Nanobody mutations against a Stenotrophomonas cellulose synthase

The surface covered by this nanobody lay where loops met helices and strands in a cellulose synthase from Stenotrophomonas, of which the sequence below may be a single domain. All structures and changes in binding described here were computed, not measured.

Target: MAAEFDQALPEEESARLMARIGQRFADAHALPPVATVEALQAAVNAVWADCEWGWAAFEERPDQLRIVHAASPLAAALGGGRWHHGFLEGAYRHWLRGAGMLAVLDVRHLATGNRDVSIFGVGRVF

Starting nanobody: QVQLVESGGGVVQPGRSLRLSCAASGFIISLGDMGWYRQAPGKQRELVARILAIDGSTNYADSVKGRFTISRDNSKNTMYLQMNSLKPEDTAVYYCAALYETRSGEDKEHWGQGTQVTVSS

Backbone model:
Amino acid sequence: MAAEFDQALPEEESARLMARIGQRFADAHALPPVATVEALQAAVNAVWADCEWGWAAFEERPDQLRIVHAASPLAAALGGGRWHHGFLEGAYRHWLRGAGMLAVLDVRHLATGNRDVSIFGVGRVF
Amino acid sequence: QVQLVESGGGVVQPGRSLRLSCAASGFIISLGDMGWYRQAPGKQRELVARILAIDGSTNYADSVKGRFTISRDNSKNTMYLQMNSLKPEDTAVYYCAALYETRSGEDKEHWGQGTQVTVSS
Repeated sequence: MAAEFDQALPEEESARLMARIGQRFADAHALPPVATVEALQAAVNAVWADCEWGWAAFEERPDQLRIVHAASPLAAALGGGRWHHGFLEGAYRHWLRGAGMLAVLDVRHLATGNRDVSIFGVGRVF
Repeated sequence: QVQLVESGGGVVQPGRSLRLSCAASGFIISLGDMGWYRQAPGKQRELVARILAIDGSTNYADSVKGRFTISRDNSKNTMYLQMNSLKPEDTAVYYCAALYETRSGEDKEHWGQGTQVTVSS
């Protein structure tokens, strides 16, 4: 069971810890100034390619910006789902704030797709 | 640094159309709220139209509803105001404005320099 970790941290606290780690990672890998989602995607993917942690597709939808992250097998071998998507959420949130994302907007993990695909939504939270 | 550059103002006859543009740099416009404001001589600045971050929901002043259309082209990081059926009372300096978050986490407003629209017979 993941019960060994239940003694230490609840799921929400573990996700927040991983998000802070992801934030620090993104801060250490600052992106150049960008003016479009396409440019942001390219800048983010340069970081992911350099560390071999997969790639991202940014999809502009009517109600949200969606981030589809396809992790490499190496990323899957290192983590486990909880660490993986919490970390990514924190990293994407930080990079998006740097690109001008309003405070009322946030990044949320929506689903883990087939194998190493994680899906995040960017939109308003109230 | 954030910049907003308006263009497309001018002098036109009543009933004609103009399109204003606001080219943005320093942030991604779809991640911030954007708007057009105007100020006629001796009057307070008033909201004309607004387009919200992400979903692009729009809101218009009653005086322009049905005549003006706000839009954006995210691939060009540019916002537009299409002004149809212009009236003399639309005469004003038109300003582009953006609300976005700085790296310090504080929401910030930026304003363009303004572009003059004059509707006269």

Numbering is sequential along each chain and follows no antibody scheme. The starting nanobody was the first lead, and each mutant was made from the current lead.

F27W+L31P, both in CDR1, gave far lower predicted affinity. Binder Phe27 had only grazed the target, whereas Leu31 had rested against target Leu96, Ala99 and Met101 and shared a backbone hydrogen bond with target Leu102. The mutant could not be placed reliably. Proline lacks an amide hydrogen and may have disrupted that pairing, but neither mutation was tested alone.

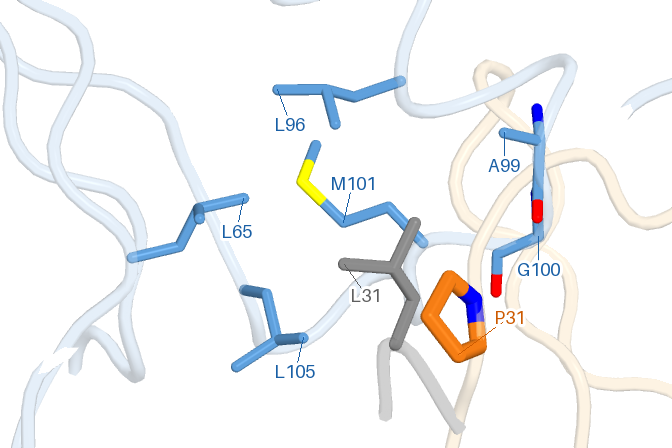
L31P laid onto the earlier pose near target Leu96, Ala99 and Met101, with the old side chain gray, the new one orange and target residues blue. Here and below, any dashes link polar atoms that lie close in one sampled model; only those that persist from model to model count as bonds in the text.

D107W, in CDR3, made a much poorer predicted binder. The aspartate had hydrogen-bonded to the backbone of target Ala103, while tryptophan lay against target Leu102 and Ala103. Nonpolar contact was apparently no substitute for a small polar group here.

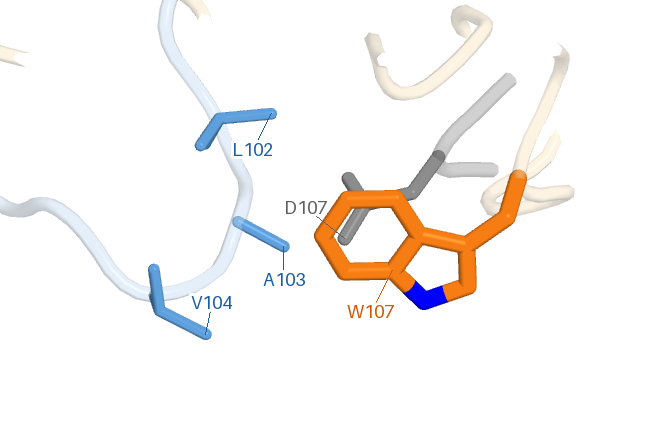
D107W beside target Leu102, Ala103 and Val104.

With D55S, in CDR2, predicted affinity was about the same. The aspartate had touched target Asp63, and serine just brushed that residue and its neighbor Pro62. The contact probably contributed little, and the lead was kept.

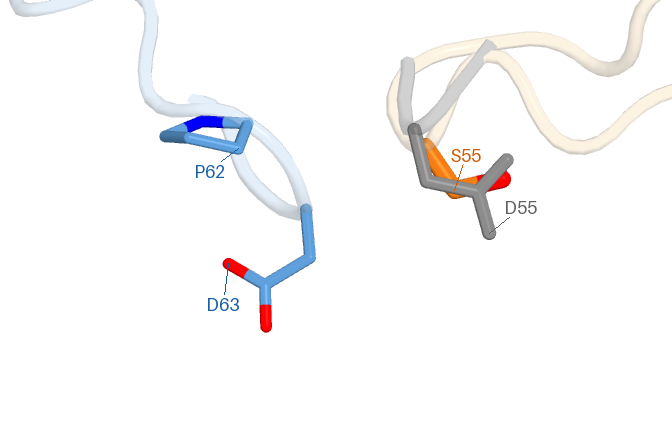
D55S beside target Pro62 and Asp63.

I28Y+E101V was expected to reduce affinity sharply. In CDR1, Ile28 had nestled against target residues Val34 to Val37, Leu40 and Ala99. In CDR3, Glu101 had formed a salt bridge with target Arg97 and hydrogen bonds to the backbone of target Gly100 and Ala103. No trustworthy pose emerged, so the contacts could not show which mutation mattered.

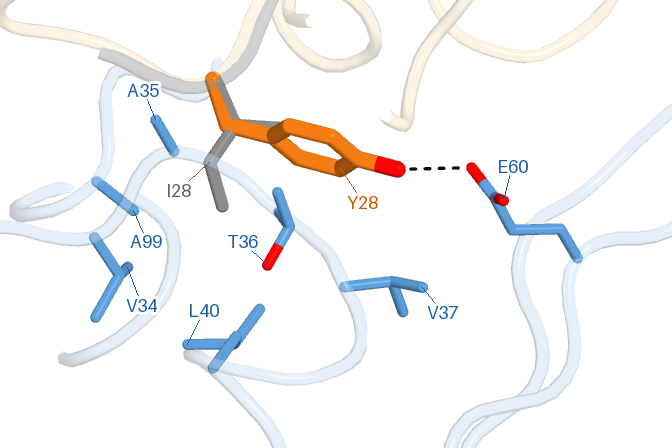
I28Y near target Val34, Val37, Leu40 and Ala99.

L31F+L99K gave higher predicted affinity. Binder Phe31 kept the leucine's contacts and also reached target Leu40, Leu65 and Gly100, while Lys99 in CDR3 made less contact with target Leu102 than leucine had. Elsewhere, binder Ile54 reached target Val122, binder Arg103 bonded to the backbone of the target's own Leu31, and binder Ile28 lost its hold on target Ala99. The ring plausibly filled a hydrophobic pocket more completely, although the two mutations were not separated. This mutant became the current lead.

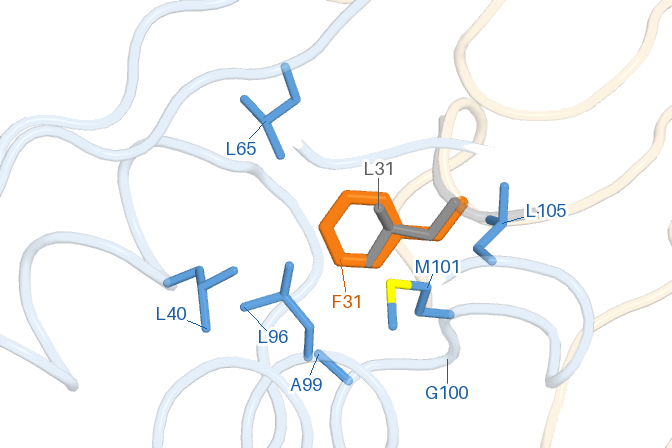
L31F among target Leu40, Leu65, Leu96 and Met101.

Predicted affinity was far lower for F31Y+Y100K. Binder Tyr31 retained nearly all the phenylalanine's contacts, and Lys100 in CDR3 settled against target Gly100, which the tyrosine it replaced had only skimmed. Burying a hydroxyl among leucines may have been costly, but the lysine could also have been responsible.

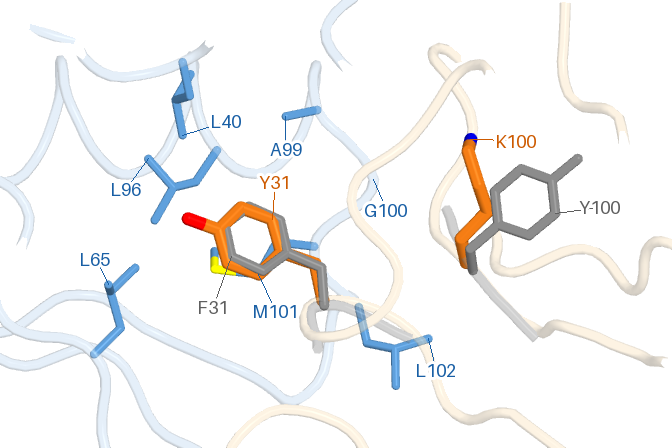
F31Y+Y100K near target Leu40, Leu65, Leu96 and Gly100.

F31R was expected to reduce affinity greatly, and its model yielded no dependable pose. The phenylalanine had been surrounded by target leucines and methionine, which presumably offered nothing to offset a buried charge.

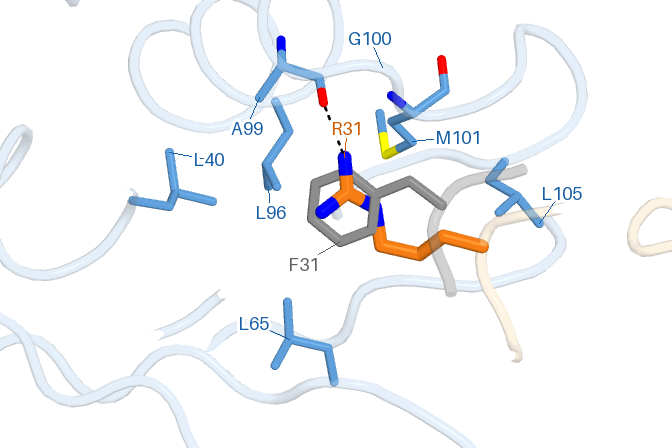
F31R near target Leu40, Leu65, Leu96 and Met101.

The I28L+R103M mutant was a far poorer predicted binder. Binder Leu28 kept the isoleucine's contacts and added target Val34 and Ala99, including a backbone hydrogen bond to the latter. In CDR3, Met103 touched target Gly98 in place of the arginine's bond to target Leu31. These contacts did not explain so large a drop.

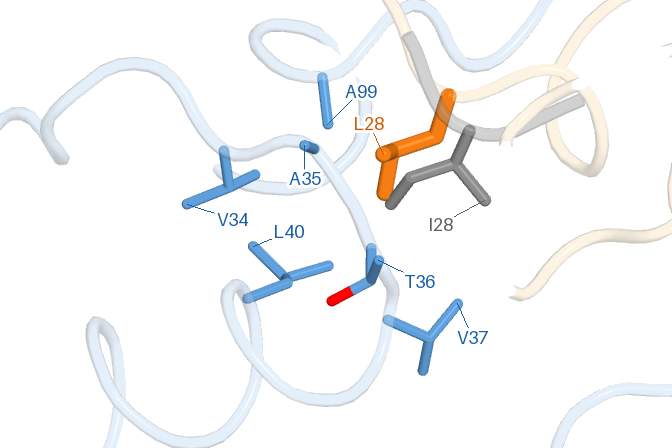
I28L near target Val34, Val37, Leu40 and Ala99.

I54W, in CDR2, lowered predicted affinity. Isoleucine had sat against the target's strand residues Gln64, Leu65, Leu105 and Val122. Tryptophan lost Val122 but spread to target Val37, Glu60 and Asp63 and bonded to the backbone of target Arg61 and Gln64. Meanwhile, binder Asp33 lost its salt bridge to target Arg124, and framework Asn74 its hydrogen bond to target Glu60. The bulky ring may have gained contacts at its neighbors' expense.

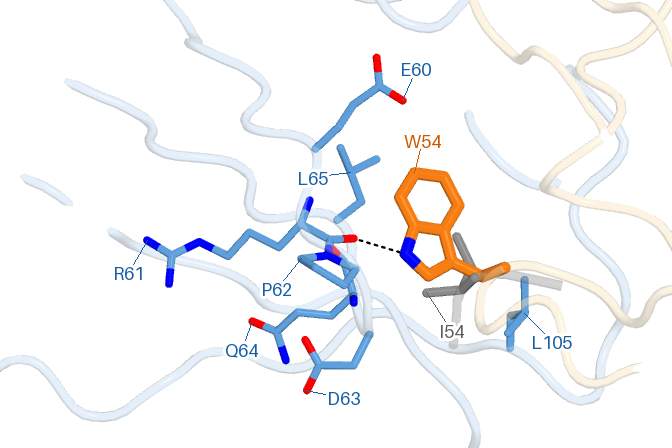
I54W beside target Glu60, Asp63, Gln64, Leu65 and Leu105.

I28F+I54Y produced a poorer predicted binder. Binder Phe28 picked up target Val34 and Ala99 but lost Val37. Binder Tyr54 hydrogen-bonded to target Glu60 and, like tryptophan, gave up target Val122. Aromatic rings may have fitted one or both sites less well than isoleucine.

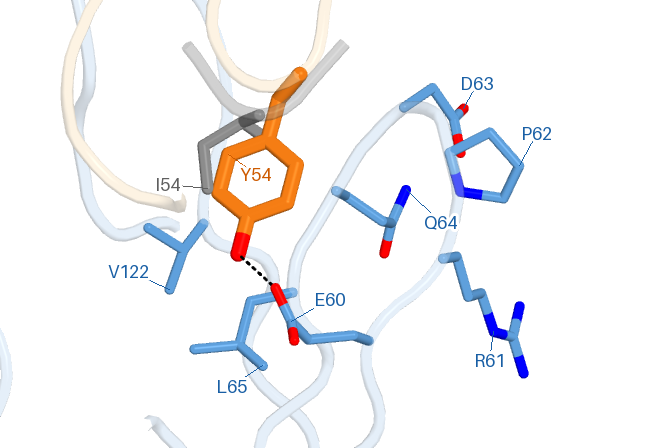
I54Y beside target Glu60, Gln64, Leu65 and Val122.

I28V left predicted affinity essentially unchanged. The shorter side chain no longer reached target Val37 or Leu40, but the residue gained target Val34 and a backbone hydrogen bond with target Ala99. Gains and losses seemed to balance, and the current lead kept Ile28.

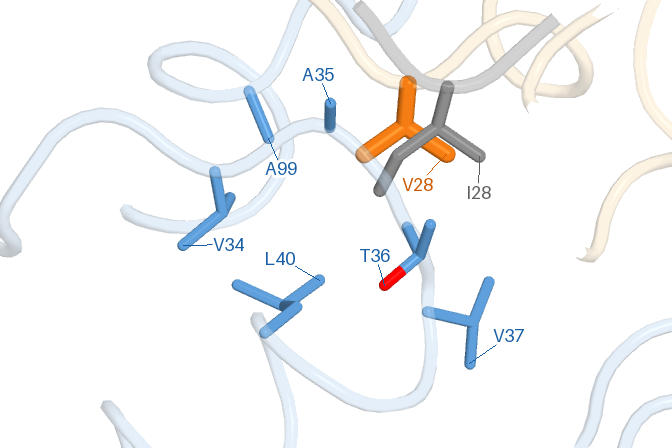
I28V near target Val34, Val37, Leu40 and Ala99.

For F31I, predicted affinity was much lower. Isoleucine preserved the backbone bond to target Leu102 and the contacts with target Ala99 to Met101, but fell short of target Leu40, Leu65 and Leu96. This suggested that the pocket required reach and shape as well as hydrophobicity.

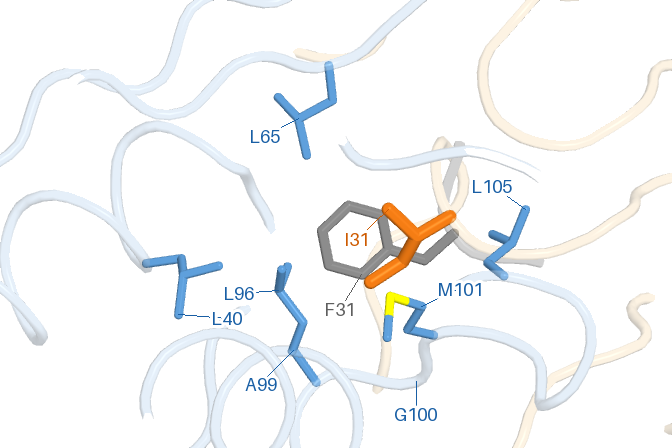
F31I near target Leu40, Leu65, Leu96 and Met101.

D33V+L52E was expected to have little effect on affinity. In CDR1, Val33 still touched target Leu102 but could not form the salt bridge with target Arg124. In CDR2, Glu52 scarcely met that arginine, against which leucine had rested. Renewed contact between binder Ile28 and target Ala99, or the new negative charge near the arginine, may have compensated. Neither mutation was carried forward.

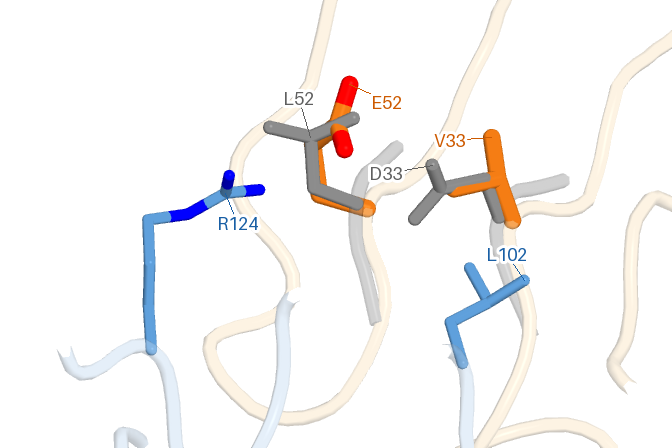
D33V+L52E beside target Leu102 and Arg124.

D33N gave a poorer predicted binder. Asparagine kept contact with target Leu102, but the salt bridge disappeared, as did the contact between binder Leu52 and target Arg124. Binder Ile28 regained target Ala99 here too, so the contrast with D33V+L52E may have reflected the lack of a replacement charge, or valine's better match to target Leu102.

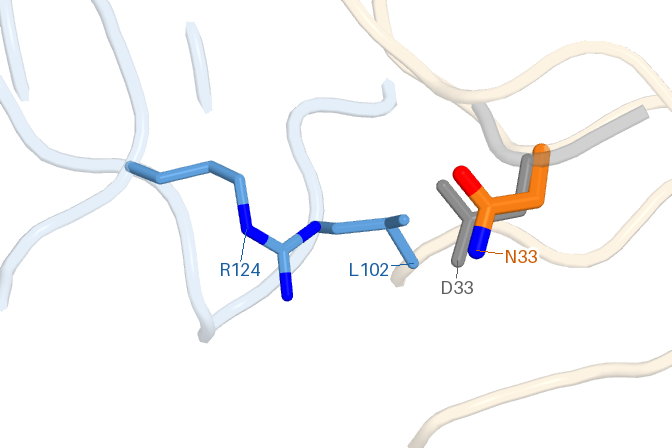
D33N beside target Leu102 and Arg124.

E101M was expected to enhance affinity greatly. In the current lead, binder Glu101 had contacted target Ala103 and bonded to its backbone, but had lacked the earlier salt bridge to target Arg97. Methionine gave up the Ala103 hydrogen bond, kept the backbone pairing with target Gly100, and lay along target Arg97, Gly100, Leu102 and Ala103. Binder Phe31 also reached target Val37, and binder Ile28 recovered target Ala99. A flexible, uncharged chain probably suited this largely nonpolar loop better than a carboxylate. The mutation was kept.

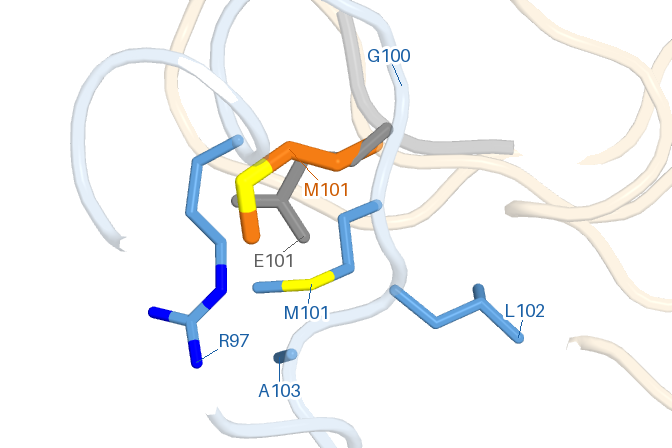
E101M beside target Arg97, Gly100, Leu102 and Ala103.

The best design overall was L31F+L99K+E101M, a far better predicted binder than the starting nanobody, with a confidently modelled interface.

Final nanobody: QVQLVESGGGVVQPGRSLRLSCAASGFIISFGDMGWYRQAPGKQRELVARILAIDGSTNYADSVKGRFTISRDNSKNTMYLQMNSLKPEDTAVYYCAAKYMTRSGEDKEHWGQGTQVTVSS

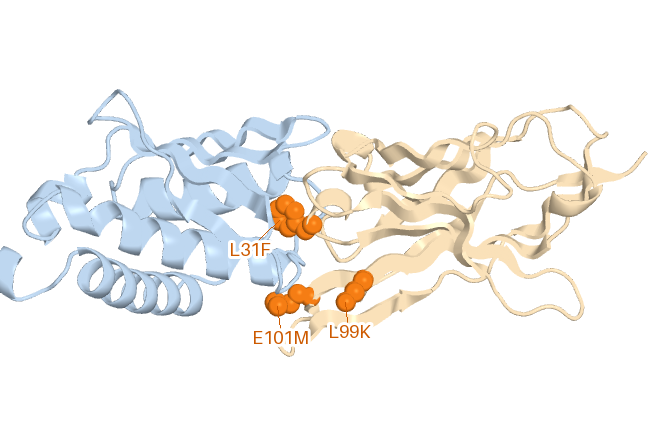
The whole final complex, with the target pale blue, the binder pale orange and the side chains of L31F+L99K+E101M as orange spheres.

The predictions favored a hydrophobic interface secured by backbone hydrogen bonds to target Ala99, Gly100 and Leu102. On the binder, they favored phenylalanine at 31 for the leucine-lined pocket, methionine at 101 along the adjoining loop, isoleucine or valine at 28, and isoleucine at 54. Around this core, they supported keeping Asp107 for the target's backbone and, less certainly, an acidic residue near target Arg124, while position 55 tolerated serine. They argued against arginine or isoleucine at 31, asparagine at 33, and tryptophan at 54 or 107. Proline or tyrosine at 31, leucine or aromatics at 28, and tyrosine at 54 also looked risky, though each was seen only alongside another mutation.